# Side-chain swaps in a minibinder against a MIP18 family-like protein

The target is a bacterial MIP18 family-like domain-containing protein: MSEEASVTNRPVWKAESQDQAKADAVRDGLREIMDPEIGLSIIELGLVRDLEFQPDKTWLQMIMTTPFCPYGPALLEMTRRKAEEVSGAPTTIEMGMDMWDPSMMEEGAGAEWGLF

The starting design is a 91-residue minibinder: SDFDFDFDFFYYFFYYSYNSPRFRPLLPEFRRFERIARRIFIREYRRGLRAAGDDDDDDAVRRRIIRRARRKARLYFITKANRIIRAVLQQ

Computed backbone of the complex, before any changes:
């Protein structure tokens, strides 16, 4: 029995208050991008921490599952390109400060690995 | 070999951890997590072979079993490692 409380904490993006339909389209597009270390989408893992539609660009905040991921640059560029494609605006990505934790995953995405 | 289940992942993790003064003191705990992750991989690999039954000698089936076992072992390790890294970063 785990003494740690497991809290599912999907990020709520600023973009959802700005234009829900467009934010949903970006989320759907980004589901195609798979984390090469775990093999789940960056959306299922909760790696996209925030999205904001600004006057001349889309801003996206992202983290990696580990601080030492060698695939980071490629994954960031794939994410940037897809977000730009879907949003129709240039996209910049900033790295977030949070350490990834399984509680960041979408509900149901991590069901098969609750014990360690 | 099956017991080198994830050499590159752990090589890079330990290489960068050793070269980070903040995380170097955590290396003993990271090695403990790696040993547990290896046992998880072996358990999940064996479980997958048993579930495959007659198909356990098919290369495609074995590759899927290895990928799933590796994923579970990595998730265990990353979860444990990140939690102690977070504790250090909050000091």
């Amino acid at each position: 029995m785990s003494e740690e409380a497991s809290v599912t904490n999907r990020p709520v993006w600023k973009a959802e208050s700005q234009d829900q339909a467009k934010a949903d389209a970006v989320r759907d597009g980004l589901r195609e991008i798979m984390d090469p270390e775990i093999g789940l989408s960056i959306i299922e893992l909760g790696l996209v921490r925030d999205l904001e539609f600004q006057p001349d660009k889309t801003w996206l905040q992202m983290i990696m599952t580990t601080p030492f991921c060698p695939y980071g640059p490629a994954l960031l560029e794939m994410t940037r390109r897809k977000a730009e494609e879907v949003s129709g605006a240039p996209t910049t990505i900033e790295m977030g400060m949070d350490m990834w934790d399984p509680s960041m995953m979408e509900e149901g995405a991590g069901a098969e690995w609750g014990l360690f | 070999s099956d017991f080198d289940f994830d050499f590159d992942f752990f090589y890079y993790f330990f290489y960068y951890s050793y070269n980070s003064p903040r995380f170097r003191p955590l290396l003993p705990e990271f090695r403990r997590f790696e040993r547990i992750a290896r046992r998880i991989f072996i358990r999940e690999y064996r479980r997958g072979l048993r579930a495959a039954g007659d198909d356990d000698d098919d290369d495609a089936v074995r590759r899927r079993i290895i990928r799933r076992a590796r994923r579970k072992a990595r998730l265990y390790f990353i979860t444990k490692a990140n939690r102690i890294i977070r504790a250090v970063l909050q000091q």

The site consists mostly of loops. The binder's third helix runs across target residues Ile38, Met99, Trp100 and Trp113, while its first helix meets the target's Glu37, Phe68 and Pro70.

All structures and binding effects here are computed, not measured. Each variant is made from the best design so far, called the parent sequence, and compared with it.

## R68D

Binder Arg68, in helix 3, only grazes target Glu112. Could R68D boost affinity? No, predicted binding stays level, and the swap is not kept. Asp68 makes no steady contact, suggesting that little depends on this charge.

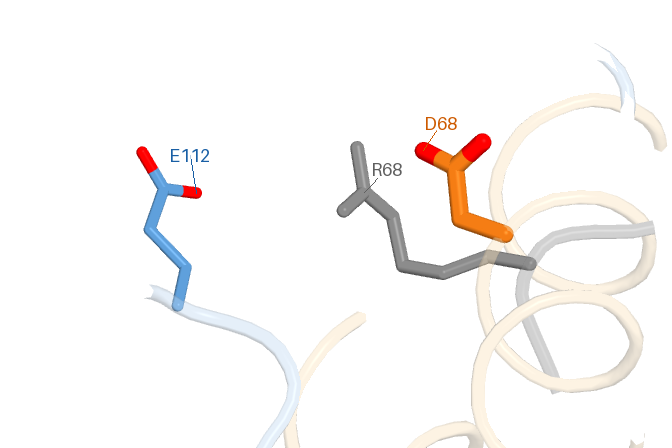
R68D beside target Glu112, with the old side chain in gray, the new one in orange and the target in blue. In every panel, a dashed line is a polar contact in that particular model; the text follows the consensus of the predictions, so the two can differ.

## R86I

Binder Arg86, in helix 3, rests against target Met99 and hydrogen-bonds to its backbone. Does R86I strengthen the binder's hold? No, modelled binding gets weaker, so Arg86 stays. Isoleucine still touches Met99, but its side chain cannot donate a hydrogen bond. This spot may prefer a long, positively charged residue.

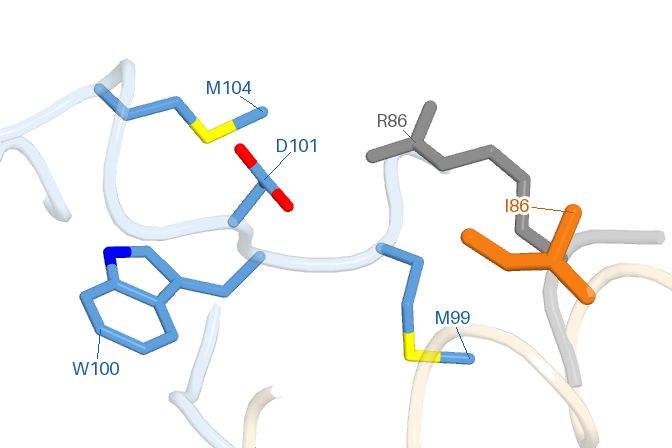
R86I with target Met99, Trp100, Asp101 and Met104.

## L75R

Binder Leu75, in helix 3, nestles against target Ile38 and Trp113. Does binding drop with L75R? Yes, it is predicted to drop sharply, and the swap is discarded. The binder can no longer be placed reliably on the target, plausibly because a long, charged side chain fits poorly among these hydrophobic neighbors.

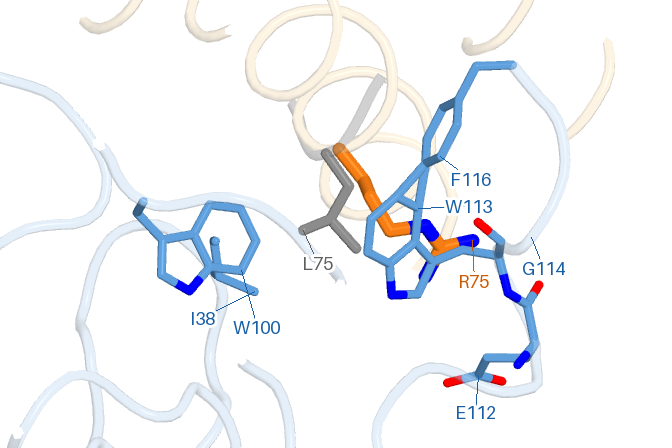
L75R overlaid on the parent's pose, with target residues including Ile38, Trp100 and Trp113.

## Y16L/F23W/R71S/L89M

Binder Tyr16 (helix 1) and Phe23 (a loop) both touch target Phe68. In helix 3, Arg71 lies against target Ile38 and hydrogen-bonds to its backbone, while Leu89 meets target Met99. Does Y16L/F23W/R71S/L89M bind better? No, it is predicted to bind worse, and the parent sequence stands.

Leu16 keeps its contact, Trp23 loses it, Ser71 retains only the hydrogen bond, and Met89 just brushes Met99. Binder Leu75 also leaves target Ile38 and Trp113. New contacts with target Trp113 and Gly114 apparently fail to compensate, though no single swap can be blamed.

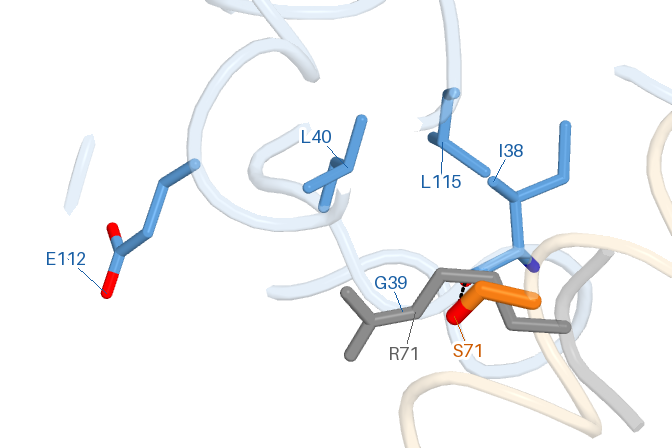
R71S with target Ile38, Gly39, Leu40, Glu112 and Leu115.

## L75K

L75K puts lysine where binder Leu75 meets target Ile38 and Trp113. Is binding up, down or flat? Far down in the prediction, so leucine stays. As with arginine, no reliable binding arrangement emerges, which suggests that burying a charge here is costly.

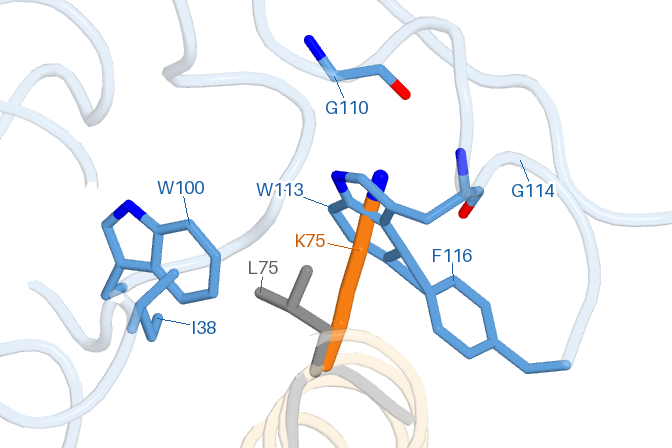
L75K overlaid on the parent's pose, with target residues including Ile38, Trp100 and Trp113.

## Y12R

Binder Tyr12, in helix 1, leans on target Pro70. Could Y12R boost affinity? Yes, predicted binding improves, and this variant becomes the parent sequence.

Arg12 keeps the Pro70 contact and adds a salt bridge to target Glu37, while binder Arg71 gains contact with target Leu40. Arginine probably suits the position because its hydrocarbon stem can pack while its positive tip pairs with the acid.

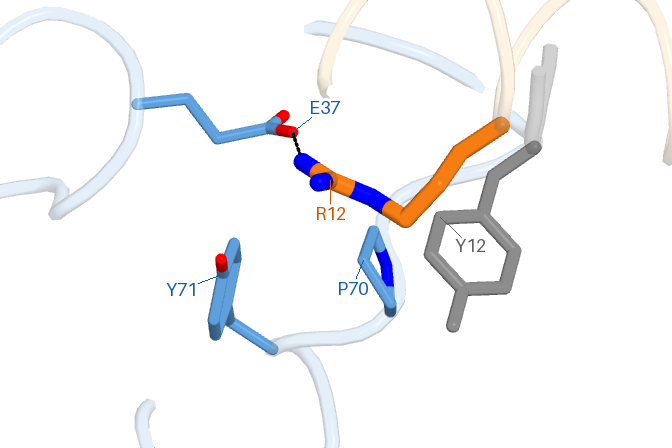
Y12R with target Glu37, Pro70 and Tyr71.

## F13I/F23N/R71K/I78T

Binder Phe13 (helix 1) and Phe23 touch target Phe68. Arg71 now engages target Ile38, Gly39, Leu40 and Trp113, and Ile78 (helix 3) sits among target Ile38, Thr65, Thr66 and Trp100. Does F13I/F23N/R71K/I78T tighten the hold? No, modelled binding is far weaker, and none of the swaps is kept.

Without a trustworthy model of the complex, the cause is uncertain. Shrinking four interface side chains at once may remove too much packing.

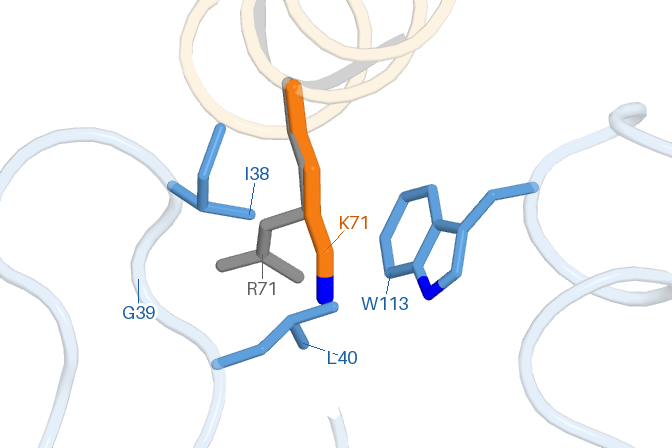
R71K overlaid on the parent's pose, with target Ile38, Gly39, Leu40 and Trp113.

## D2L/R68F/K72S/R86K

Binder Asp2, in a loop, has no steady partner. In helix 3, Arg68 and Lys72 touch target Trp113, Arg68 now forms a salt bridge with target Glu112, and Arg86 holds target Met99. Does binding drop with D2L/R68F/K72S/R86K? No, it is predicted to hold steady, leaving the parent sequence unchanged.

Phe68 keeps the Trp113 contact without the salt bridge, Ser72 nearly loses Trp113, and binder Leu75 does lose it. Lys86 touches Met99 without the hydrogen bond. That bond may be dispensable if length and charge remain, although the other swaps could mask a cost.

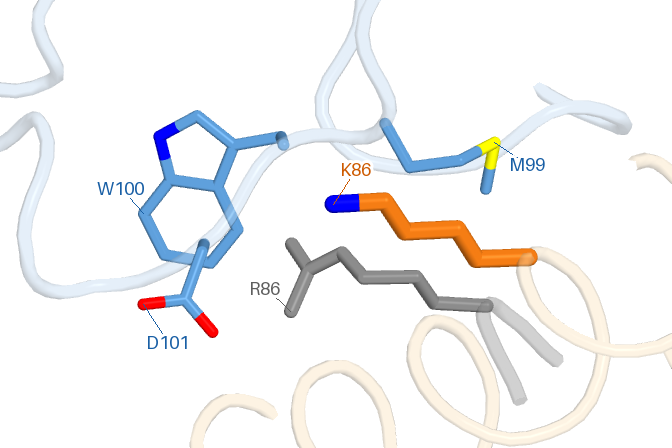
R86K with target Met99, Trp100 and Asp101.

## F23Y/R68E/I78M/I85L

Binder Phe23 touches target Phe68, Arg68 meets target Glu112 and Trp113, and Ile78 reaches target Ile38, Thr65, Thr66 and Trp100. Further along helix 3, Ile85 covers target Pro67 and Met99. Does F23Y/R68E/I78M/I85L bind better? No, its computed binding is far worse, and it is set aside.

Tyr23 keeps its contact, but Glu68 disengages, Met78 loses Ile38 and Trp100, and both Leu85 and binder Arg86 stop packing against Met99. The combined loss of hydrophobic contact is a likely cause.

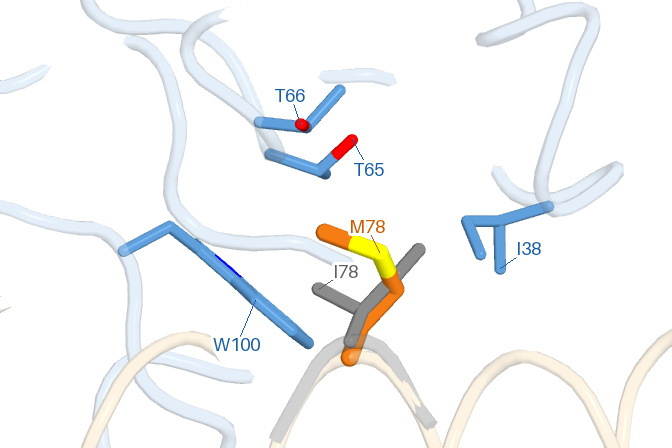
I78M with target Ile38, Thr65, Thr66 and Trp100.

## I85M

I85M changes only binder Ile85, which lies over target Pro67 and Met99. Up, down or flat? Predicted binding goes up, and Met85 joins Arg12 in the parent sequence. It keeps both contacts and adds target Phe68, probably because its longer, flexible chain reaches a ring that isoleucine cannot.

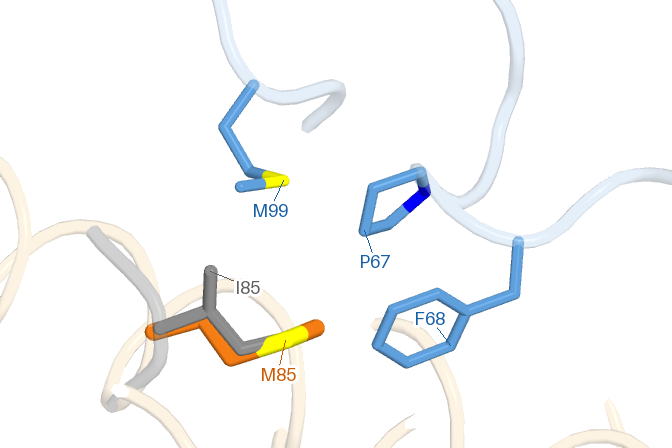
I85M with target Pro67, Phe68 and Met99.

## D4Y

Binder Asp4 sits in a loop with no lasting target contact. Could D4Y boost affinity? No, binding is expected to stay level, so Asp4 remains. Tyrosine finds no partner either, which presumably explains the result.

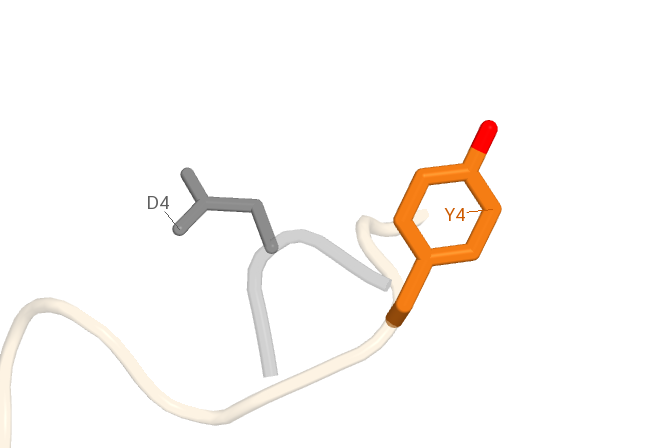
D4Y with the old binder overlaid on the new pose and no target residue near enough to draw.

## L75W

Binder Leu75 now touches target Ile38, Trp113 and Leu115. Does L75W strengthen the hold? No, predicted binding gets much weaker, and leucine stays.

Trp75 keeps Leu115 but otherwise shifts to target Trp100, Pro102 and Met105. Binder Arg74 gains a salt bridge to target Glu37, but Arg83 loses its bridge to target Asp101, and Arg71 lets go of target Gly39 and Leu40. Being hydrophobic seems insufficient here, as the bulky ring probably disturbs how the helix sits.

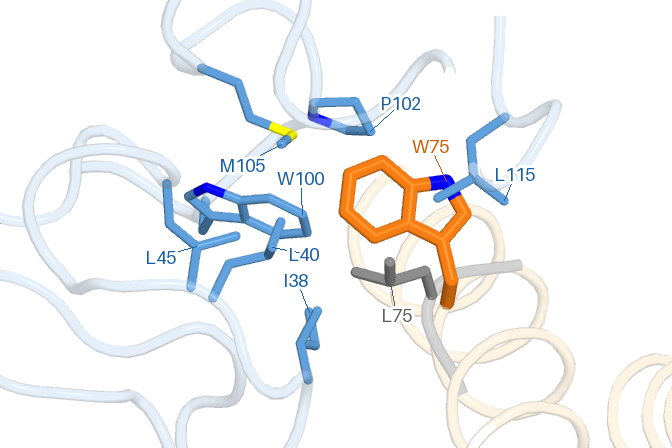
L75W with target residues including Trp100, Pro102, Met105 and Leu115.

## R22K

Binder Arg22 is a loop residue without a steady target partner. Does binding drop with R22K? No, it holds steady in the model, and the parent sequence stands. Lysine preserves the charge and likewise stays off the target.

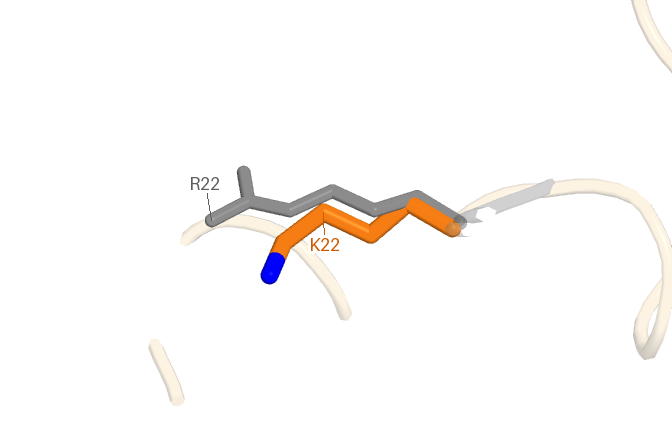
R22K, with no target residue near enough to draw.

## F13Y

Binder Phe13 rests against target Phe68. Does F13Y make it bind better? No, predicted binding is about the same, so Phe13 remains. Tyr13 keeps Phe68 and hydrogen-bonds to target Thr66, but binder Ile78 loses Thr66 and binder Phe9 loses target Glu37. The gain and losses may cancel.

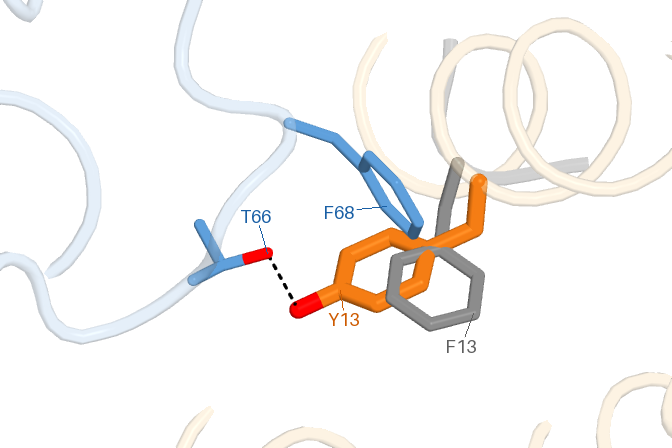
F13Y with target Thr66 and Phe68.

## I78L

Binder Ile78 fits among target Ile38, Thr65, Thr66 and Trp100. Up, down or flat after I78L? Computed binding is flat, and isoleucine stays. Leu78 only skims those residues, so the contacts do not explain the tolerance. Similar size and hydrophobicity may be enough.

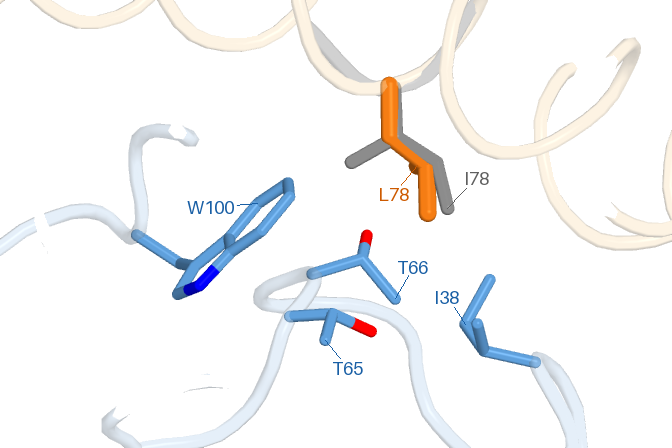
I78L with target Ile38, Thr65, Thr66 and Trp100.

## Y16E/D54G/R71M/Y76R

Binder Tyr16 touches target Phe68, loop residue Asp54 has no steady partner, and Tyr76 (helix 3) grazes target Leu115. Arg71 hydrogen-bonds to the target backbone at Ile38 and Gly39 and lies against Ile38, Leu40 and Trp113. Could Y16E/D54G/R71M/Y76R boost affinity? Yes, predicted binding improves, and all four swaps are kept.

Glu16 still touches Phe68, while Gly54 and Arg76 make no steady contact. Met71 gives up the hydrogen bonds and settles against target Leu40, Trp113 and Leu115. Target Trp113 gains packing from binder Arg67 and a backbone hydrogen bond from Arg68, but loses binder Lys72 and Leu75. Leu75 also leaves target Ile38, and binder Phe13 picks up target Thr66. Methionine plausibly suits its hydrophobic surroundings, but no swap can be credited alone.

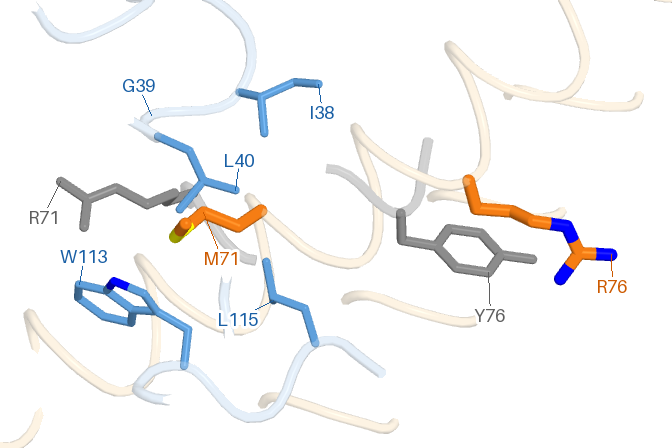
R71M and Y76R with target Ile38, Gly39, Leu40, Trp113 and Leu115.

## Y12R/Y16E/D54G/R71M/Y76R/I85M together

The best design overall has a confidently modelled interface and is predicted to bind far better than the start: SDFDFDFDFFYRFFYESYNSPRFRPLLPEFRRFERIARRIFIREYRRGLRAAGGDDDDDAVRRRIIRRARMKARLRFITKANRIMRAVLQQ

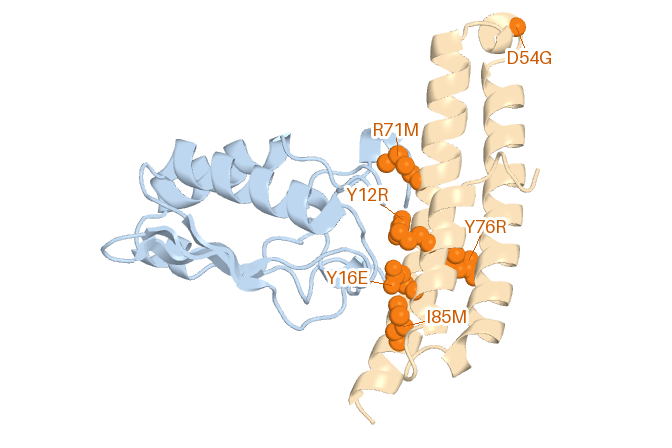
The whole complex, with the target in pale blue, the binder in pale orange and side chains changed from the start as orange spheres.

## What this target wants

Binder helix 3 carries most of the modelled interface. The predictions favor leucine at 75, isoleucine or leucine at 78, methionine at 85 reaching target Phe68, and arginine, or perhaps lysine, at 86. Methionine at 71 is supported only as part of a group. Binder Arg74, Asn82 and Arg83 supply hydrogen bonds or a salt bridge, though no variant tests them.

On helix 1, the predictions favor arginine at 12, opposite target Glu37, and accept phenylalanine or tyrosine at 13, against target Phe68.

They argue against positive charge or extra bulk at binder position 75, isoleucine at 86, and combinations that strip packing from target Ile38, Met99 and Trp100. Swaps at loop positions 4 and 22, which lack target contacts, bring no predicted gain.